Fitting a nanobody to a plasmid stabilization system protein

This site on a plasmid stabilization system protein from Pseudomonadota poses a problem of mixed chemistry. A helix displays leucine, valine and alanine side chains that invite nonpolar packing, while close by lie glutamine, aspartate and arginine, which are costly to bury without a polar partner. A binder has to accommodate both on one surface.

Target sequence: MPAKPRLEWRPQASADLLQIVATIANDNPDAAQALKDEIEAKVGKLPDHPKLYKPSVRVKGLRELVVRSNYIVFYRESLERVEVVNVIHARRQLPPKGGRA

Starting nanobody sequence: QVQLQESGGGLVQAGSSLRLACAATGSSISGYIVGWYRQAPGKQRGMVAIISGSGVAFYADSVKGRFTISRDNAKNTVYLQMNSLKPEDTATYYCHALESSRGGLGLDRPTYWGQGTQVTVSS

Predicted complex (target, then binder):
């Protein structure tokens, strides 16, 4: 049986999460910590279920894990790894966008 | 057009301190998200600490309470103060800078890496 894929965060994705959490922490540090914990916990389960979330219509080749309806974790999966590519906060309804890697 | 140069690495005894510096030239990094990453032989490169343009920082669990990231925008430099060093901190330490979002999702933001500085901690 092949091993589970490894979980990797691109540096850009780690930076994205920092920026989101830093913005919230200005007003509500406990909420910022709770969001960080929830995102990391859900991402941490991806190696067990790499294809759980649907392919992105916004960015070809990626999948979208949506947290609290307005935080989107973009990731790519392969047999060897699950790679977190970006994290964004959608403050309003996101329009579909053409893909860029 | 940002060039990053790390310095401050070396061979030290466990329990010692080191201060790494990441000096930027070419352009200001004052609004950038800047971080330290490390890689030991046979390991993946991992985040050590990152700092936002406004000074908010994240740390890897393994370094919390021992390492402090800071920035000095007048010198265009980011520092990593490493206290209570352990043999498991032995790695090449790399500086990474990510330009602030230019709009949209930010997926195409320019990024820059330094060449790395070696930190070796003997027991």
């Amino acid at each position: 049986m092949p091993a589970k894929p490894r979980l990797e965060w691109r540096p850009q994705a780690s930076a994205d999460l920092l920026q989101i959490v830093a913005t919230i922490a200005n007003d509500n540090p406990d909420a910022a910590q709770a969001l960080k914990d929830e995102i990391e916990a859900k991402v941490g389960k991806l190696p067990d279920h790499p294809k759980l979330y649907k392919p992105s219509v916004r960015v070809k080749g990626l999948r979208e894990l949506v947290v609290r309806s307005n935080y989107i974790v973009f990731y790519r999966e392969s047999l060897e790894r699950v790679e977190v590519v970006n994290v964004i906060h959608a403050r309003r309804q996101l329009p579909p966008k053409g893909g860029r890697a | 057009q940002v060039q990053l140069q790390e310095s401050g690495g070396g061979l030290v005894q466990a329990g010692s301190s080191l201060r790494l510096a990441c000096a930027a030239t070419g352009s200001s990094i004052s609004g950038y998200i800047v971080g330290w990453y490390r890689q030991a032989p046979g390991k993946q490169r991992g985040m050590v600490a990152i700092i936002s343009g406004s000074g908010v920082a994240f740390y890897a669990d393994s370094v919390k309470g021992r390492f402090t990231i800071s920035r000095d925008n007048a010198k265009n430099t980011v520092y990593l103060q490493m206290n209570s060093l352990k043999p498991e901190d032995t790695a090449t330490y790399y500086c990474h800078a990510l330009e602030s979002s230019r709009g949209g999702l930010g997926l195409d933001r320019p990024t820059y890496w330094g060449q790395g500085t070696q930190v070796t901690v003997s027991s």

All structures and binding effects described here were predicted by computation, not measured. Residues are numbered sequentially along each chain, not by an antibody scheme.

At the start, the binder's CDR2 residues I50, S52, V56 and F58 covered the helix around target L18, and I33 in CDR1 rested on target A15 and Q19. Framework residues Y37 and W113 met target P11, while CDR3 reached target Q12, D16, V59 and N86. A script chose the edits, making each variant from the running best.

1. The R109K variant's predicted binding underperformed the running best. In CDR3, R109 had formed a salt bridge with target D16, and with lysine the binder could not be placed reliably. Lysine keeps the charge but offers a different hydrogen-bonding geometry, so positive charge alone was apparently not enough here. The starting design stayed.

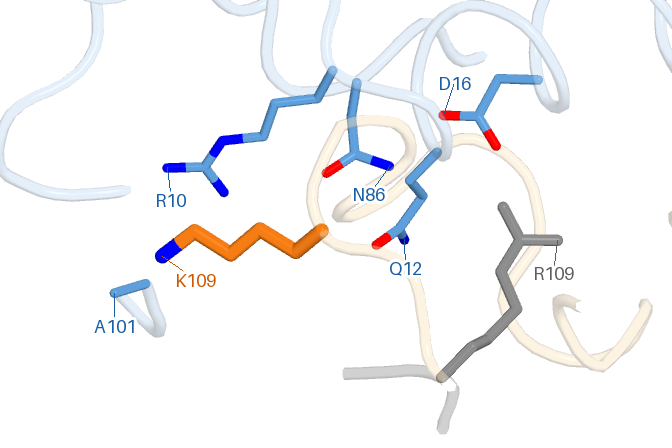
R109K laid onto the earlier pose, with the old side chain gray, the new one orange, and target R10, Q12, D16, N86 and A101 blue. The close-ups each come from a single predicted structure, whose polar contacts are dashed; the discussion ignores those that don't recur across predictions.

2. With R109Y, the binder was predicted to bind the target less readily. A neutral aromatic ring replaced the arginine that had paired with target D16, and no dependable bound structure emerged. The rigid ring may have been a poor fit for this polar spot. The edit was dropped.

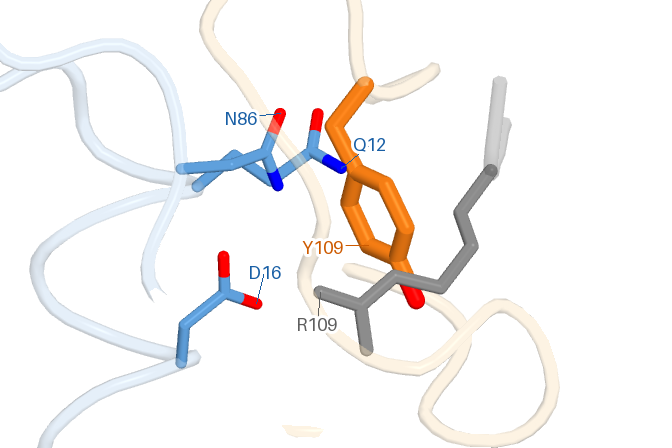
R109Y laid onto the earlier pose, with target Q12, D16 and N86.

3. Once I51Y was made, binding was expected to be far poorer. I51 in CDR2 had only grazed target L18, so that contact hardly explained the loss, and the variant's placement was uncertain. A bulky tyrosine may have disturbed its neighbors I50 and S52, which both lay against target L18. The starting design remained the running best.

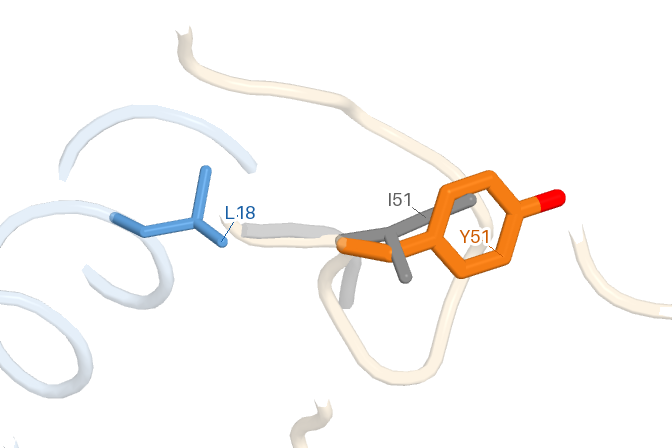
I51Y superimposed on the earlier pose, with target L18.

4. The I33Y/R109Y variant looked, in the prediction, like a far worse binder than the running best. It altered both the CDR1 contact with target A15 and Q19 and the CDR3 partner of target D16, leaving no trustworthy pose. R109Y alone had cost less, which suggested that the large ring at position 33 added to the harm. Neither edit was kept.

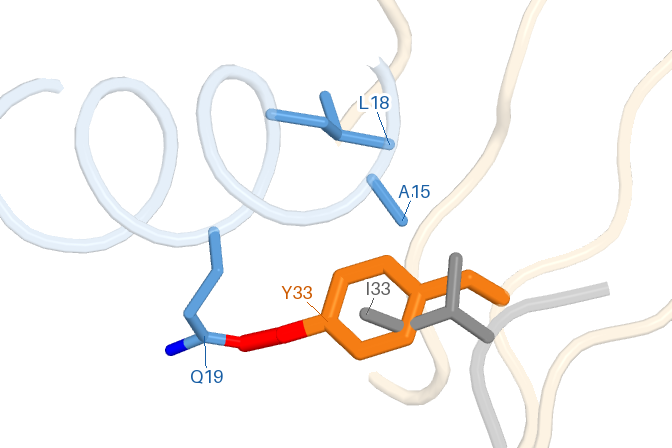
I33Y with target A15, L18 and Q19.

5. In the case of I51A/G104R, predicted binding improved. Alanine brushed target L18 as lightly as isoleucine had, and CDR3 position 104 had no lasting target contact before or after. Elsewhere, the backbone of binder R109 gained a hydrogen bond to target Q12. The benefit may have come indirectly, through loop shape, though it could not be assigned to either edit. Both were carried forward.

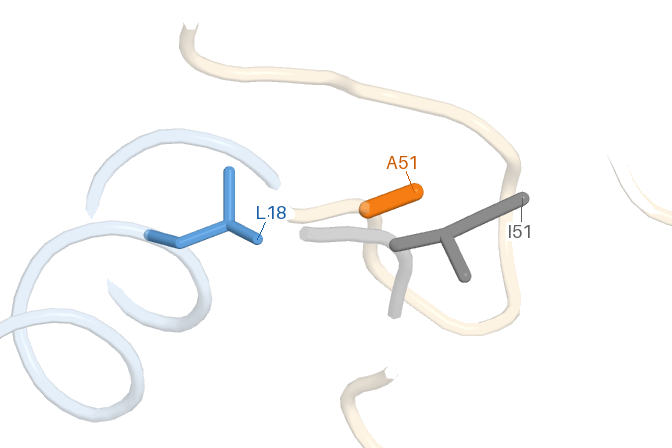
I51A with target L18.

6. The S101G/G103R/R109N variant's modelled binding outperformed the running best. CDR3 positions 101 and 103 made no steady contact in either model. N109 gave up arginine's salt bridge to target D16 and its hydrogen bond to the backbone of target Q12, but still lay against Q12 and bonded to it through its own backbone. Binder D108 now leaned on that glutamine too. A compact amide may suit this polar patch, and the new arginine preserved the loop's net charge, but no edit was tested alone. All three entered the running best.

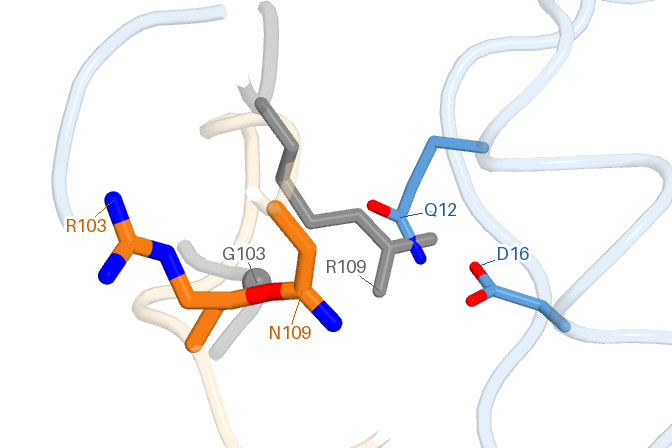
R109N and G103R with target Q12 and D16.

7. Carrying L98S/N109R, the binder was predicted to bind far less readily. Both CDR3 residues had pressed against target Q12, and the variant found no convincing pose. Arginine had been workable at 109 in earlier designs, so suspicion fell partly on the small, polar serine, which would cover less of Q12 than leucine. The effects were not separated, and both edits were discarded.

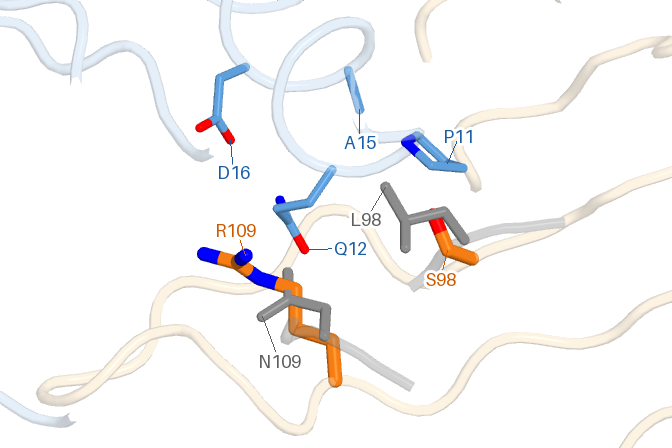
N109R and L98S laid onto the earlier pose, with target P11, Q12, A15 and D16.

8. With V56I/D108G in place, binding was expected to be poorer. In CDR2, isoleucine covered target L18 and A22 just as valine had. In CDR3, D108 had rested against target R10 and Q12 and formed a salt bridge with R10, whereas glycine merely skimmed Q12. The contacts pointed toward the missing aspartate, although a cost from the larger isoleucine remained possible. The running best stood.

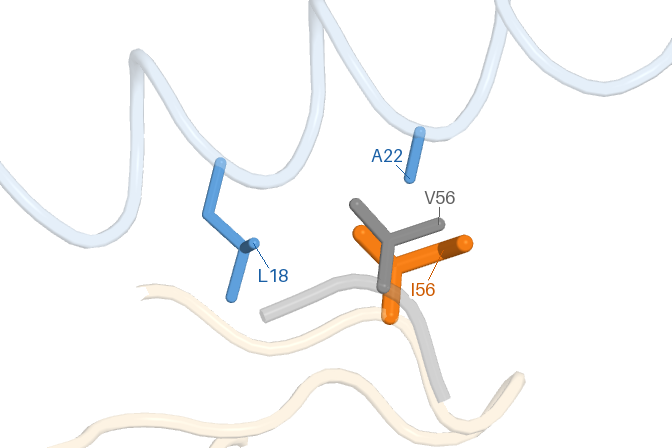
V56I with target L18 and A22.

9. The L98I variant looked like a better binder than the running best in the prediction. Both side chains sat against target Q12, so the contacts did not explain the gain. Isoleucine branches closer to the backbone and may have steadied the base of CDR3 or fitted more snugly. The edit was carried forward.

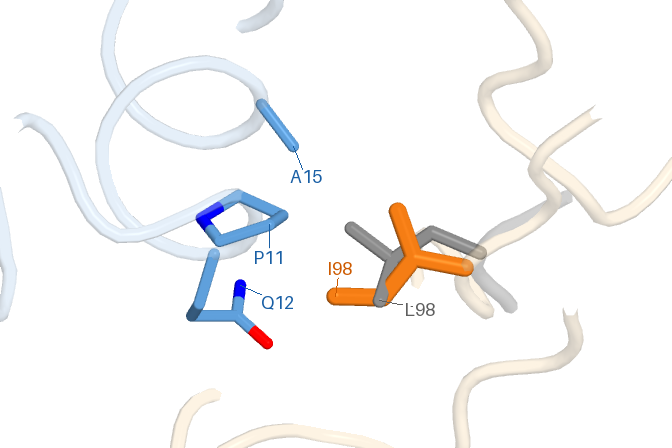
L98I with target P11, Q12 and A15.

10. As for Y59F/L107G, predicted binding was essentially unaffected. CDR2 position 59 had no steady target contact either way, and CDR3 position 107 went from grazing target R10 and Q12 to grazing only R10. Binder I33 gained packing with target L18, as did binder R103 with target Q12. Meanwhile, the binder lost the D108 salt bridge to target R10, the N109 backbone bond to target Q12 and the W113 contact with target P11. These shifts may have balanced out. Neither edit was kept.

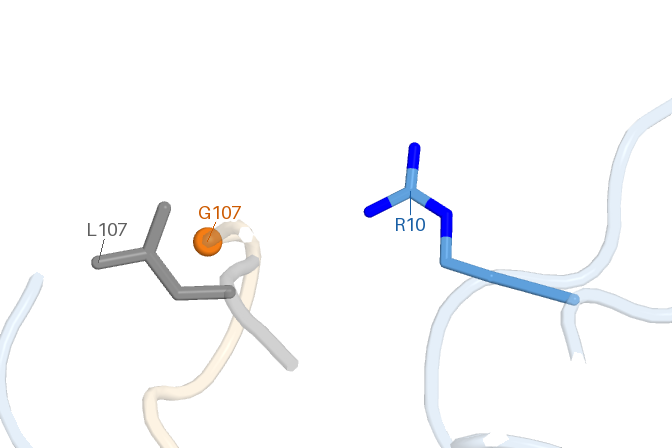
L107G, from Y59F/L107G, with target R10.

11. The R102D/L107G variant's computed binding paralleled the running best. CDR3 position 102 held no regular target contact with either charge, which may be why the reversal was tolerated. G107 made backbone hydrogen bonds to target R10 and Q12, which leucine had only brushed, but the variant gained nothing overall and was set aside.

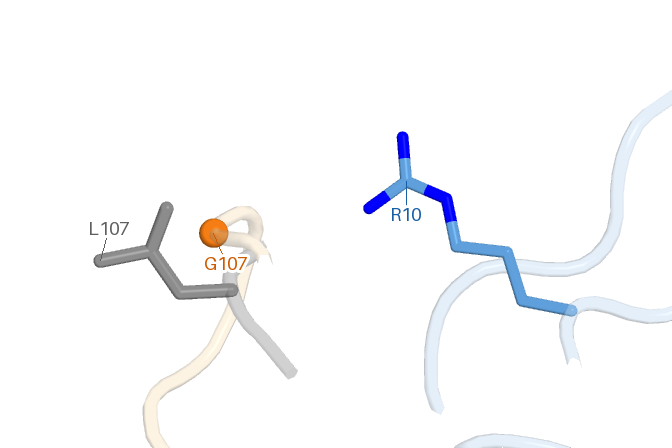
L107G, from R102D/L107G, with target R10.

12. Given A51I/L107G, the binder was predicted to bind much as before. Restored I51 touched target L18 as faintly as alanine had. Position 107 exchanged its light contact with target R10 and Q12 for one with target N86, while binder L105 lost its packing on N86. Neither edited side chain seemed to bear much of the interface, and the running best was unchanged.

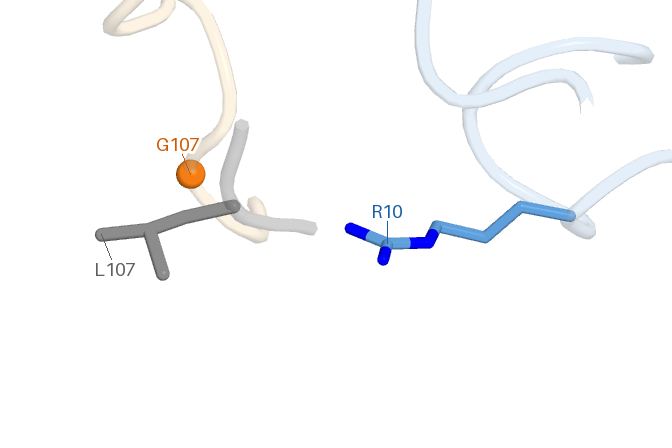
L107G, from A51I/L107G, with target R10.

13. After I33L/F58Y/L107P, binding was expected to be far poorer. I33 had sat on target A15, F58 had spanned target L17, L18, V21 and K36, and L107 had been peripheral. The new complex could not be modelled with confidence. Tyrosine may have brought a hydroxyl into a largely nonpolar patch, leucine may have fitted the helix less well, or proline may have bent CDR3. All three edits were dropped.

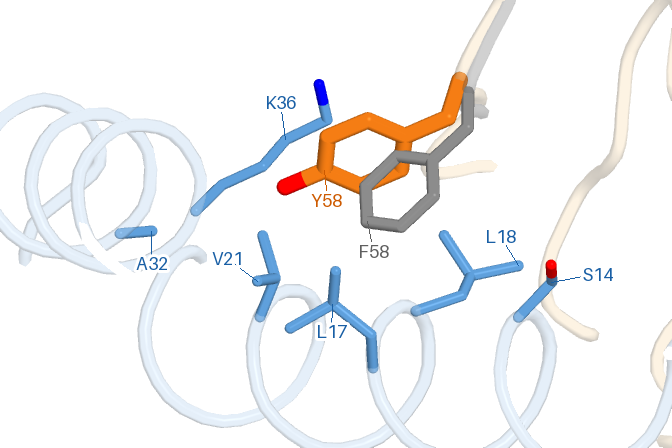
F58Y laid onto the earlier pose, with target S14, L17, L18, V21, A32 and K36.

14. The G53V variant was modelled as a far worse binder than the running best. G53 in CDR2 had no stable target contact to lose, yet valine left the binder without a reliable pose. Glycine permits tight turns that a branched residue resists, so the edit may have distorted the loop presenting S52 and V56 to the helix. Glycine stayed.

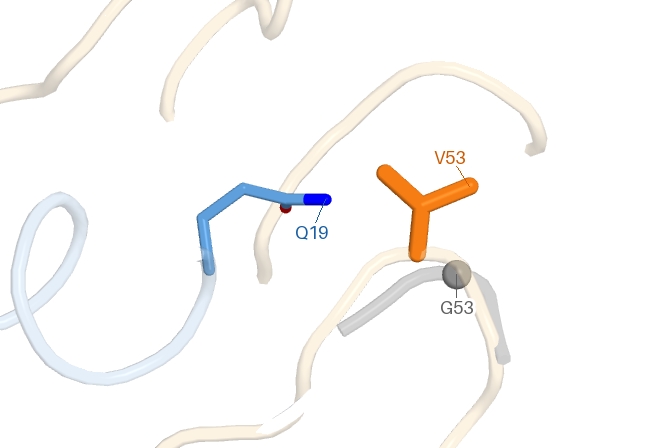
G53V superimposed on the earlier pose, with target Q19.

15. With I33W/A51L/F58I, predicted binding suffered greatly. A large indole replaced the isoleucine on target A15, the side chain near target L18 at position 51 grew, and the ring covering target L17, L18, V21 and K36 was removed. No clear bound arrangement resulted. All the replacements were hydrophobic, suggesting that shape mattered as well, though no single edit could be blamed. None was retained.

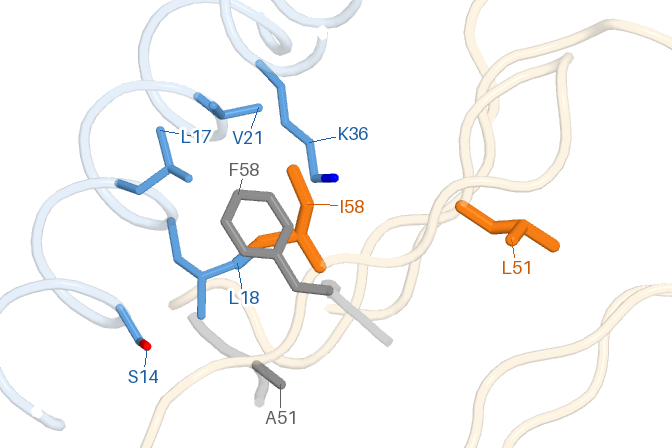
F58I and A51L with target S14, L17, L18, V21 and K36.

16. The A51I/R104G/D108G variant's predicted binding fell far below the running best. A51 and R104 had only skimmed target L18 and N86, respectively, while D108 had paired with target R10. The variant's own contacts were uncertain. D108G had also featured in variant 8, but variant 10 had lost the same salt bridge at no net cost. Two added glycines may instead have made CDR3 too flexible. The edits were discarded.

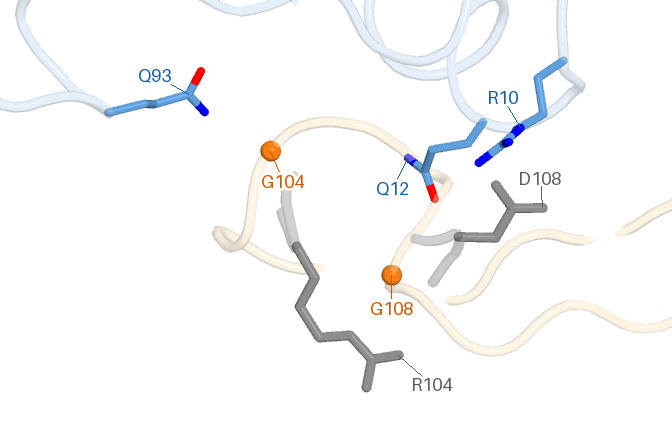
D108G and R104G laid onto the earlier pose, with target R10, Q12 and Q93.

17. With L107G alone, the binder was expected to bind about as before. Leucine had lightly touched target R10 and Q12, and glycine brushed only R10. Binder I33 gained contact with target L18, while the binder's D108 salt bridge and N109 backbone bond disappeared. The leucine side chain therefore seemed dispensable, but the edit offered no advantage and was not kept.

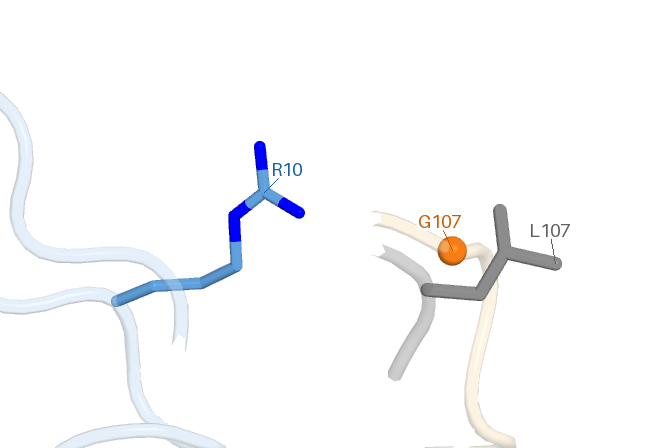
L107G with target R10.

The overall best design was variant 9, which carried I51A/L98I/S101G/G103R/G104R/R109N. It had a confidently modelled interface and was predicted to bind far better than the start.

Final sequence: QVQLQESGGGLVQAGSSLRLACAATGSSISGYIVGWYRQAPGKQRGMVAIASGSGVAFYADSVKGRFTISRDNAKNTVYLQMNSLKPEDTATYYCHAIESGRRRLGLDNPTYWGQGTQVTVSS

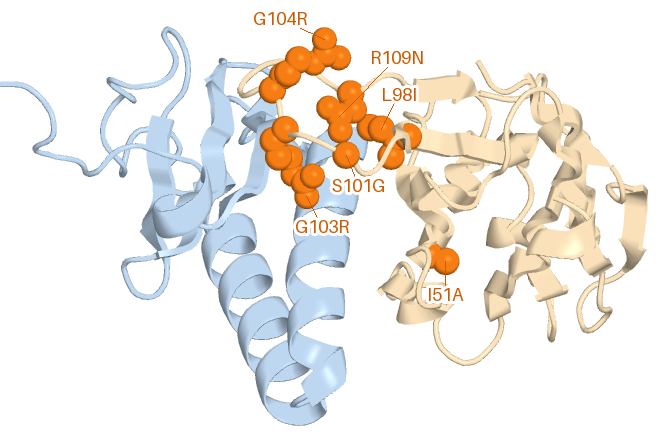
The final complex, with the target pale blue, the binder pale orange and the side chains that differ from the start as orange spheres.

Against the nonpolar face of the target helix, the predictions favored the binder's original side chains: aromatic F58 across target L17, L18, V21 and K36, compact I50, S52 and V56 around target L18, and branched I33 on target A15. In the framework, aromatic Y37 and W113 met target P11, and polar Q44 hydrogen-bonded to target R6 and E8, though these positions were never varied.

In CDR3, the predictions favored isoleucine over leucine at 98, against target Q12, the only gain traced to a single edit. The favored loop also set the small, polar N109 against Q12 and matched charges, with binder D108 opposite target R10 and, in the final model, binder R103 opposite target D16. Hydrophobic L105 covered target V59, F74, N86 and I88, while the backbone of binder G106 bonded to target N86.

The predictions tolerated the changes tried at binder positions 59 and 102, as well as glycine at 107. They argued against tyrosine at 51, valine at 53, and lysine or tyrosine at 109. Less certainly, because the edits came in groups, they also disfavored replacing I33 or F58, putting serine at 98, or reducing D108 to glycine.